Engineer: The target is an anti-sigma factor antagonist from Phycisphaerales, possibly just one domain of it: MQMQVIDRPDGLTQIKLIGSLDIGGTGEIDMKFQGAVTSAREHAIVDMTEVDFISSLGMRIFVESAKALKRTDHKLILVGCNANVKTALNHARLEQLMELVDSEEDAMAVLA

The starting binder is a 121-residue nanobody: QVQLVESGGGSVQAGGSLRLSCAASGYTFGRYVMAWFRQAPGKGDERVAVISISKGKINYADSVKGRFTISQDNAKNTVYLQMNSLKPEDTALYYCASYSFDGSYLDSVNWGQGTQVTVSS

Folding the sequences together gives this model.
Amino acid sequence: MQMQVIDRPDGLTQIKLIGSLDIGGTGEIDMKFQGAVTSAREHAIVDMTEVDFISSLGMRIFVESAKALKRTDHKLILVGCNANVKTALNHARLEQLMELVDSEEDAMAVLA
Amino acid sequence: QVQLVESGGGSVQAGGSLRLSCAASGYTFGRYVMAWFRQAPGKGDERVAVISISKGKINYADSVKGRFTISQDNAKNTVYLQMNSLKPEDTALYYCASYSFDGSYLDSVNWGQGTQVTVSS
Repeated sequence: MQMQVIDRPDGLTQIKLIGSLDIGGTGEIDMKFQGAVTSAREHAIVDMTEVDFISSLGMRIFVESAKALKRTDHKLILVGCNANVKTALNHARLEQLMELVDSEEDAMAVLA
Repeated sequence: QVQLVESGGGSVQAGGSLRLSCAASGYTFGRYVMAWFRQAPGKGDERVAVISISKGKINYADSVKGRFTISQDNAKNTVYLQMNSLKPEDTALYYCASYSFDGSYLDSVNWGQGTQVTVSS
């Protein structure tokens, strides 16, 4: 699992995840991911287009981040989840805590 | 290249109204997200309103919801911000931004120079 912090010209937080959010992969990026999301005090966009799989532990990281962001009226937005990842998130009812969108244009459309 | 020109700023008393315009050139209808930002003295930038021109979706910051209205005139490539019930806290440099996308990814953000809004009590 790799994590890249992407510089944006508009100040939004953007993170790209590459690989599998299984137990091992989630453990590799957990603290770095939470630090990047919570320290920015801004909406967070997560590029999921190269994420193959998500475990319950991976979902917990997103739940914790979404709750932390909500304390400052900010959103967690997941972009480009594949069908398997989207199904897992929907089965866990996580679409109520975060925004699932297909593109960065759609991500911008839900922000304000 | 996208060029943005804001207008409509000025000084008003609290409770007043202003309408800001953001005229854009160099882009085609239906592919952009437009946003209004403001920068108050001694504070960071705040995104106050967003419109997806292609999808017709609109969102506001909680601080302006119910008082500000973003709208568009695609024939004129212009986005408006109607600001009602203005408060001294709304005093800021207001500027617009245009987002361009390459497929699913952000390609660029183009900024206007801004128009000053001053609200006196």

How does it sit?

Analyst: Every structure and binding effect here is a computational prediction, with no measurement behind it. Numbering is sequential along each chain, not an antibody scheme. The binder's CDR2 and Val33 of CDR1 lie along the target's last helix and tail, from Glu105 to Ala112. CDR3 meets the start of that helix, pairing backbones with target Glu104, and reaches the loop holding target Pro9 and Asp10.

Engineer: Is Val33→Leu/Phe101→Arg/Leu106→Asp worse at binding than the starting design?

Analyst: Yes, it is predicted to be far worse. Binder Val33 and Phe101 touch target Met108, and Leu106 makes a backbone hydrogen bond to Glu104. The variant has no reliable placement, so I can't separate the changes.

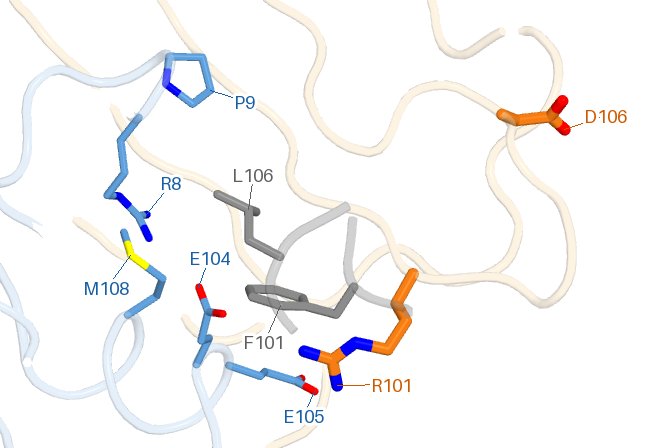
Phe101→Arg/Leu106→Asp overlaid on the earlier pose near target Glu104, Glu105 and Met108, with old side chains gray, new ones orange and target residues blue. These views use one predicted model apiece and draw its polar contacts as dashes; only those that persist from model to model count as bonds in the text.

Engineer: Does Ser52→Tyr/Ser54→Trp/Tyr105→Gly do anything to binding?

Analyst: Yes, it sharply weakens predicted binding. The two CDR2 serines sit against the target helix, Ser52 touching Ala109 and Ser54 hydrogen-bonding to Glu105. Large rings may not fit there, but CDR3 also loses its Tyr105 ring, and no dependable pose emerges.

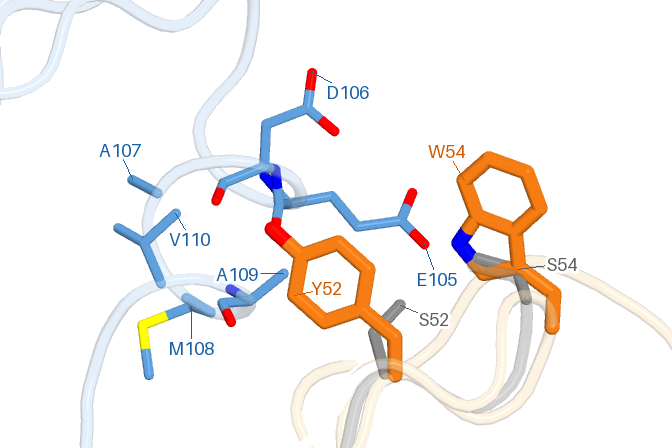
Ser52→Tyr/Ser54→Trp overlaid on the earlier pose beside target Glu105 and Ala109.

Engineer: Is Asn59→Tyr/Leu106→Asn harmful or helpful to the complex?

Analyst: Very harmful, by prediction. Binder Asn59 hydrogen-bonds to the backbone of target Ala109 and nestles against the tail. Tyrosine could be too bulky there, though the pose is uncertain and Asn106 may share the blame.

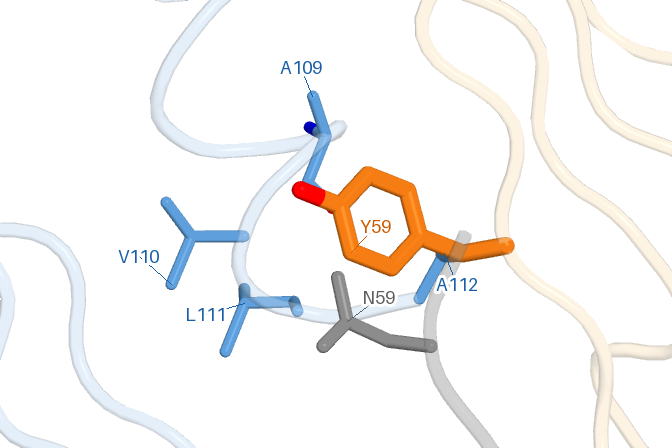
Asn59→Tyr beside target Ala109, Val110, Leu111 and Ala112.

Engineer: Is Gly103→Lys/Tyr105→Leu/Val109→Leu a gain or a loss, in your view?

Analyst: Seemingly a large loss in modelled binding. In CDR3, Gly103 has no lasting contact, Tyr105 only grazes the target, and Val109 touches target Pro9. Those contacts don't explain it, and the variant can't be placed with confidence.

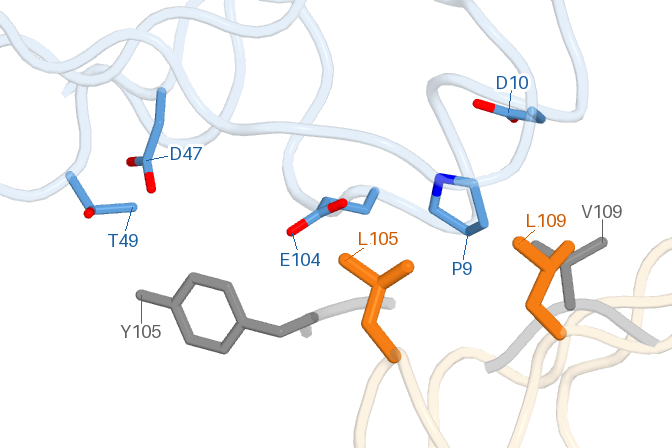
Tyr105→Leu/Val109→Leu overlaid on the earlier pose near target Pro9, Asp10, Asp47 and Thr49.

Engineer: If the starting design acquires Ser104→Ile, which way does binding move?

Analyst: Upward, the prediction says, making this the current lead. Binder Ile104 keeps the serine's contact with target Ser103 and its backbone bond to Glu104, while Arg31 in CDR1 now reaches target Glu105. Isoleucine's branched side chain favors an extended backbone, which may steady that pairing.

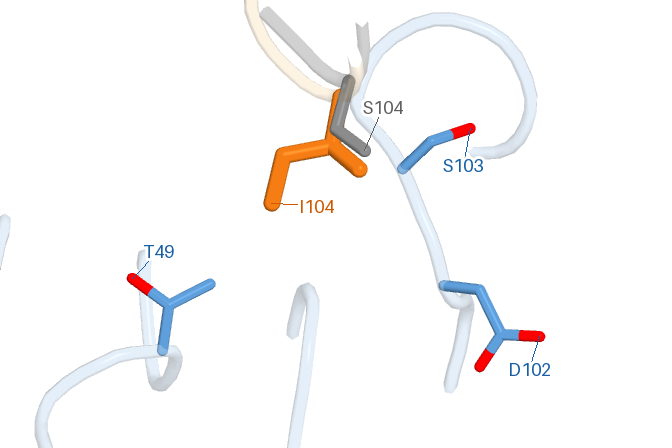
Ser104→Ile beside target Thr49, Asp102 and Ser103.

Engineer: Is Asp102→Ser/Ile104→Thr/Leu106→Tyr expected to enhance or reduce affinity?

Analyst: Expected to reduce it greatly. Binder position 102 stays out of steady contact, both backbone bonds to target Glu104 survive, and Tyr106 adds a contact with target Arg8. However, binder Phe101 leaves Met108. Threonine is branched but more polar than isoleucine, so lost hydrophobic surface may contribute.

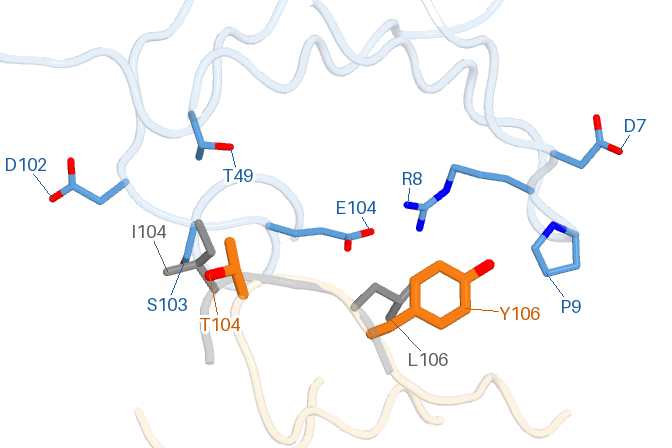
Ile104→Thr/Leu106→Tyr near target Arg8, Ser103 and Glu104.

Engineer: Is Ser108→Asn worse at binding than the current lead?

Analyst: No, it is predicted to be about equivalent, and the lead keeps serine. Neither residue at this CDR3 position holds a steady target contact. CDR2 picks up contacts with target Ala109 and Leu111, without evident benefit.

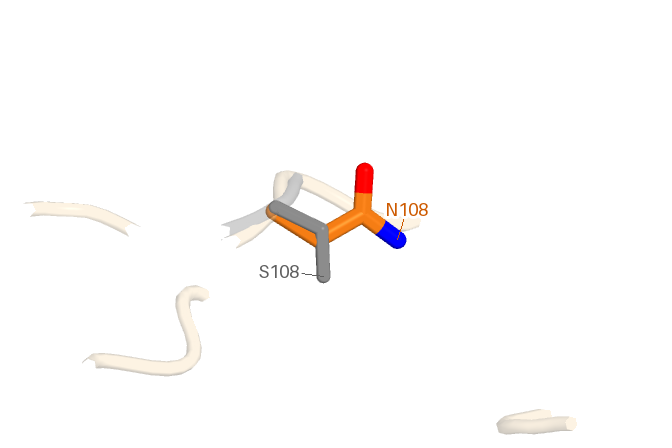
Ser108→Asn, with no target residue close enough to draw.

Engineer: Does Val33→Ile/Tyr99→His/Tyr105→Asn affect binding at all?

Analyst: Yes, computed binding weakens severely. Binder Tyr99 hydrogen-bonds to target Asp10 and joins Val33 against Met108, while Tyr105 in this lead hydrogen-bonds to Thr49. The shorter histidine may fail to span Asp10 and Met108, but without a trustworthy pose that is a guess.

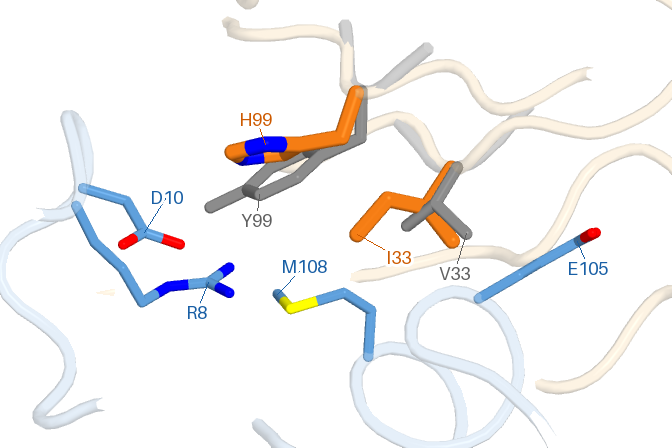
Tyr99→His/Val33→Ile overlaid on the earlier pose near target Asp10 and Met108.

Engineer: Is Phe101→Met harmful or helpful?

Analyst: Predicted to be very harmful. The binder's phenylalanine covers target Glu104, Glu105 and Met108. Methionine keeps only the glutamates, and CDR2 contacts shift. I infer that the start of this helix suits a flat, rigid ring better than a flexible chain.

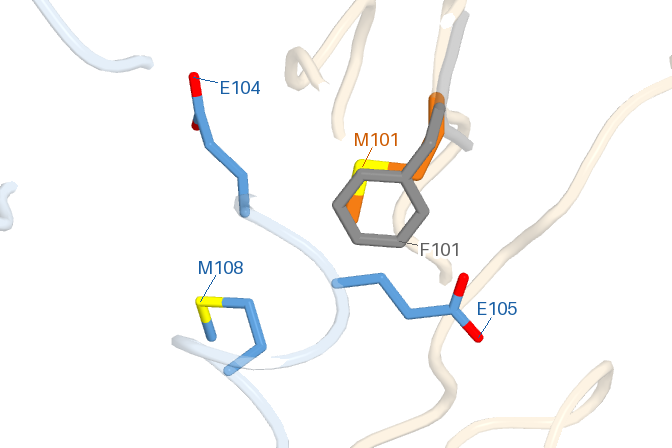
Phe101→Met beside target Glu104, Glu105 and Met108.

Engineer: Would you call Tyr105→Ala a gain or a loss?

Analyst: A large predicted loss. The binder gives up its hydrogen bond to target Thr49, alanine merely brushes Glu104, and Phe101 slips off Met108. Either the hydroxyl or the ring could be what matters, since alanine removes both.

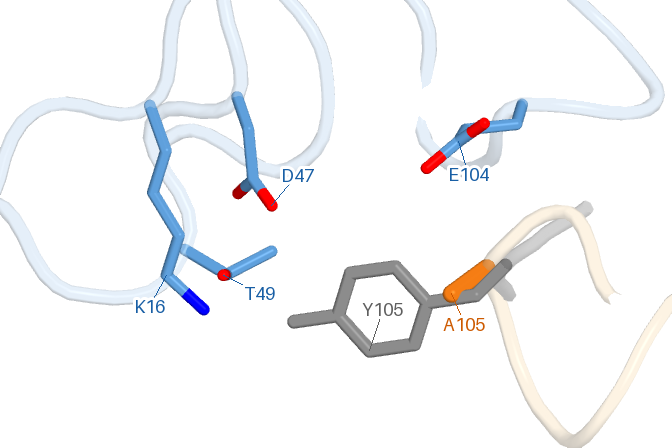
Tyr105→Ala near target Asp47, Thr49 and Glu104.

Engineer: Suppose the current lead acquires Tyr105→Phe/Leu106→His. Where does binding go?

Analyst: Upward in the model, and both changes are carried forward. Binder Phe105 gives up the Thr49 bond and settles against Gln14, Ile45, Asp47 and Val79 on the target's strands, plus Glu104. Shedding the hydroxyl probably lets the ring enter this partly hydrophobic patch. His106 keeps the backbone bond to Glu104 and adds a side-chain hydrogen bond. Either change could drive the gain. Binder Phe101 leaves Met108 here too, as Val50 reaches it, so that particular contact seems dispensable.

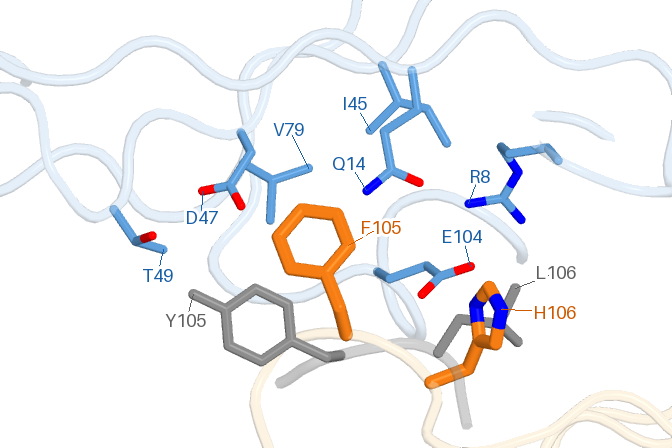
Tyr105→Phe/Leu106→His among target Gln14, Ile45, Asp47, Val79 and Glu104.

Engineer: Should Asn59→Gly/Phe105→Leu/His106→Asp enhance or reduce affinity?

Analyst: It is expected to reduce it heavily. Binder Asn59's side chain, bonded to the helix end, disappears along with the ring against the strands. Asp106 would also put negative charge beside target Glu104. Each is a plausible cause, and the docking is too uncertain to choose.

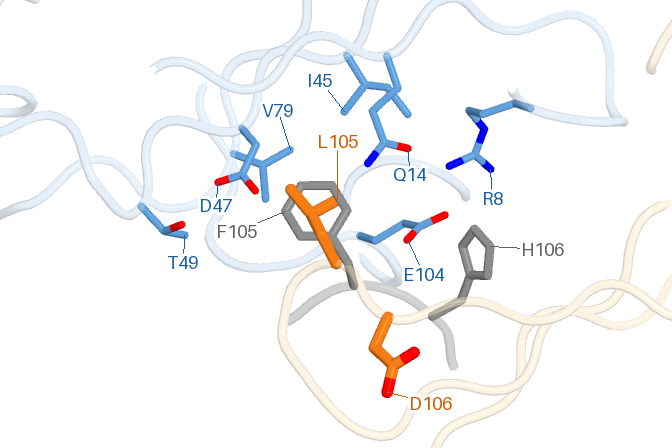
Phe105→Leu/His106→Asp near target Ile45, Val79 and Glu104.

Engineer: Does Val33→Arg bind worse than the current lead?

Analyst: Yes, far worse in the prediction. Binder Val33 fits against target Glu105 and Met108. Arginine might seem a partner for the glutamate, but no credible pose results. This spot probably lacks room for a long, charged side chain.

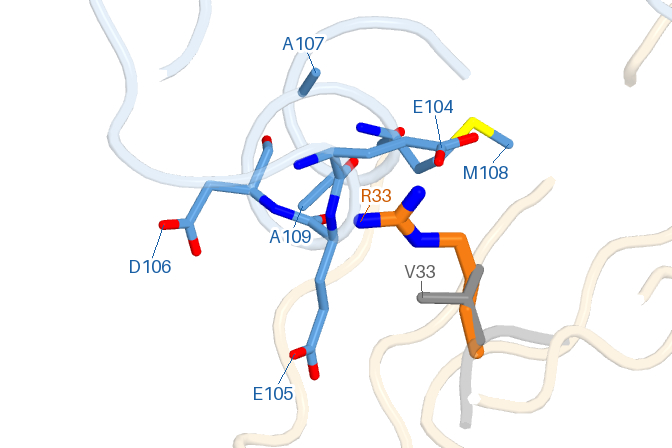
Val33→Arg overlaid on the earlier pose beside target Glu105 and Met108.

Engineer: Does Phe101→Arg alone do anything to binding?

Analyst: Yes, it greatly weakens modelled binding. Arginine forms a salt bridge with target Glu105, but the ring's packing against both glutamates goes, as does the bridge binder Arg31 makes to Glu105 in the lead. It seems to trade one bridge for another at the cost of the ring.

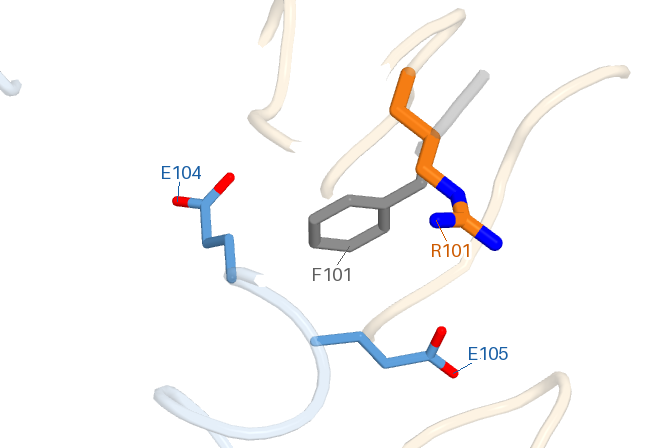
Phe101→Arg beside target Glu104 and Glu105.

Engineer: Is Ile58→Thr/Asn59→Ser/Val109→Leu harmful or helpful?

Analyst: Helpful, by prediction, and all three join the current lead. Binder Ser59 hydrogen-bonds to the backbone of target Met108 and Leu111, where asparagine bonded to Ala109 and Val110. A short hydroxyl may suit the backbone exposed at the helix end. Binder Leu109 extends from target Pro9 to Asp10, while position 58 only skims the target either way. The credit can't be divided.

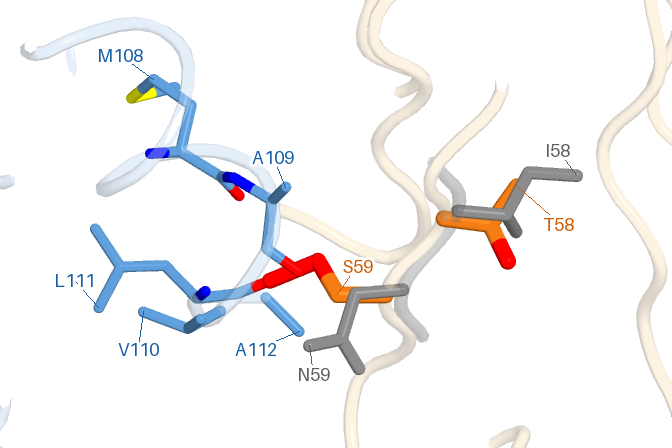
Asn59→Ser/Ile58→Thr beside target Met108, Ala109 and Leu111.

Engineer: And Arg31→His/Ile104→Gln, gain or loss?

Analyst: Apparently a large loss in computed binding. Binder Arg31 bridges to target Glu105, and Ile104 now rests against Thr49 as well as Ser103. Histidine is shorter and mostly uncharged, and glutamine is polar, so both roles may suffer. The variant's placement is unresolved.

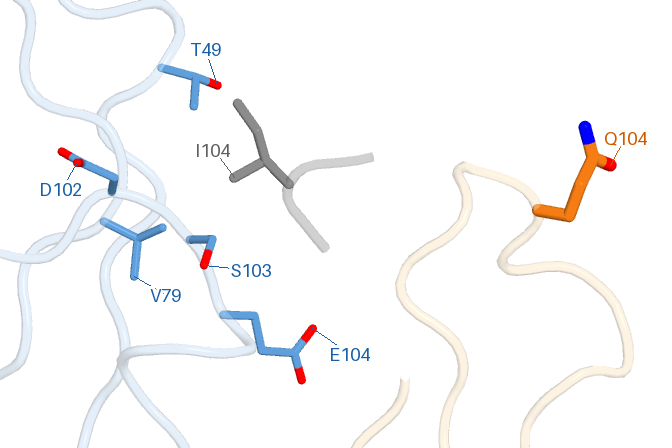
Ile104→Gln overlaid on the earlier pose near target Thr49, Ser103 and Glu104.

Engineer: If the current lead takes Tyr32→Asp, which way does binding move?

Analyst: Probably nowhere; the prediction stays about flat, and tyrosine remains. Both residues at this CDR1 position hardly reach target Glu105, which may be why the charge is tolerated. Neighboring Arg31 loses its packing against that glutamate at little apparent cost.

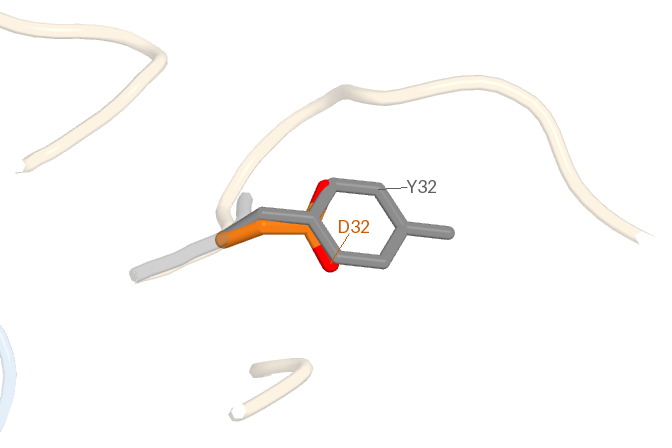
Tyr32→Asp, with no target residue near enough to draw.

Engineer: Is Ile104→Leu/His106→Tyr expected to enhance or reduce affinity?

Analyst: Expected to reduce it. The backbone bonds hold, but binder Leu104 misses target Thr49, and Tyr106 loses the side-chain hydrogen bond to Glu104 while gaining contact with Arg8. Shape at 104 and hydrogen bonding at 106 may both count.

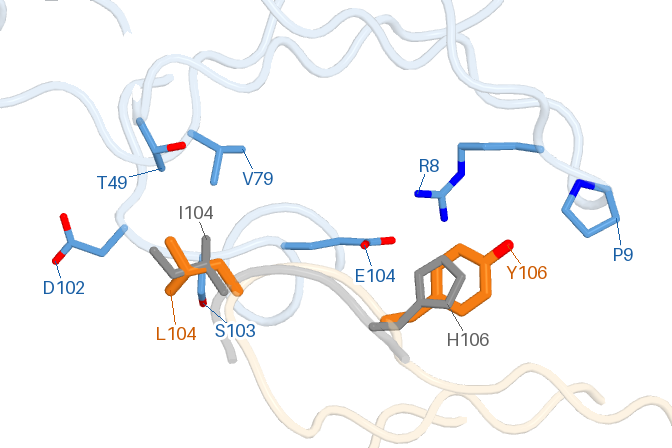
Ile104→Leu/His106→Tyr near target Arg8, Thr49 and Glu104.

Engineer: Is Ile104→Ser/His106→Leu worse than the current lead?

Analyst: Yes, predicted to be far worse. Restoring these starting residues removes the contact with target Thr49 and the side-chain bond to Glu104. Binder Phe105, though unchanged, loses target Gln14 and Ile45, suggesting that its neighbors help seat the ring.

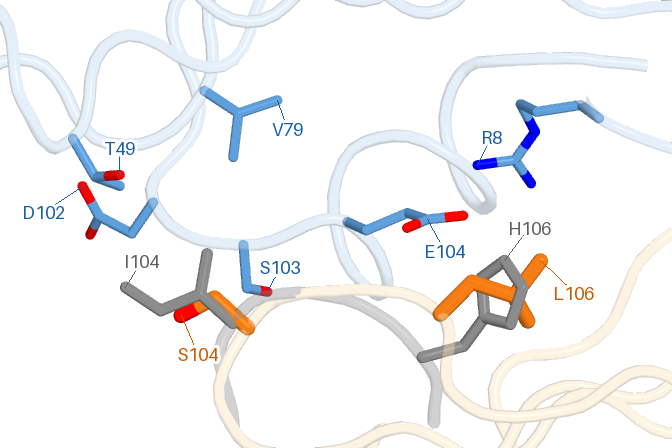
Ile104→Ser/His106→Leu near target Thr49, Val79 and Glu104.

Engineer: Which design comes out best overall?

Analyst: The one carrying Ile58→Thr/Asn59→Ser/Ser104→Ile/Tyr105→Phe/Leu106→His/Val109→Leu. Its predicted binding is far better than the start's, and its interface is modelled with confidence: QVQLVESGGGSVQAGGSLRLSCAASGYTFGRYVMAWFRQAPGKGDERVAVISISKGKTSYADSVKGRFTISQDNAKNTVYLQMNSLKPEDTALYYCASYSFDGIFHDSLNWGQGTQVTVSS

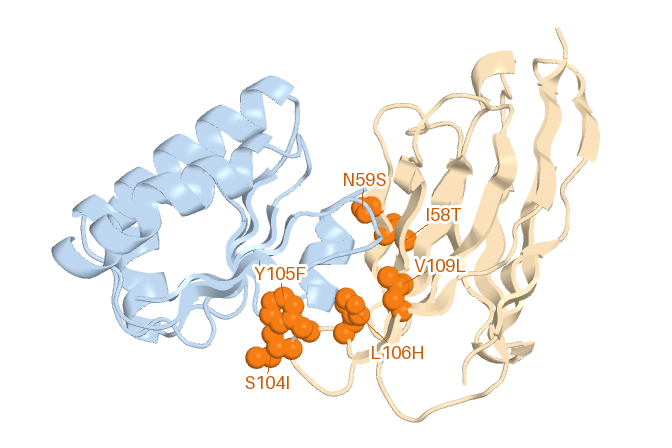
The whole final complex, target pale blue and binder pale orange, with side chains that differ from the start as orange spheres.

Engineer: What does this target want from a binder?

Analyst: The predictions favor a CDR3 that bonds through its backbone to target Glu104, with branched, hydrophobic isoleucine at binder position 104, phenylalanine at 105 against the strands, and hydrogen-bonding histidine at 106. Along the target helix, they favor an aromatic ring at binder 101, compact valine at 33, and small polar residues at 52, 54 and 59, though those three were only tested alongside other changes. Binder Arg31 and Lys55 pair with target Glu105 and Asp106, while Tyr99, Leu109 and Trp111 cover the Pro9–Asp10 loop.

The predictions argue against stripping the rings from binder 101 or 105, or putting arginine at 33 or 101 just because the helix is acidic. Bulky rings in CDR2 and aspartate at 106 are also suspect, on less direct evidence. Binder positions 32 and 108 each tolerate the one substitution tried, without gain.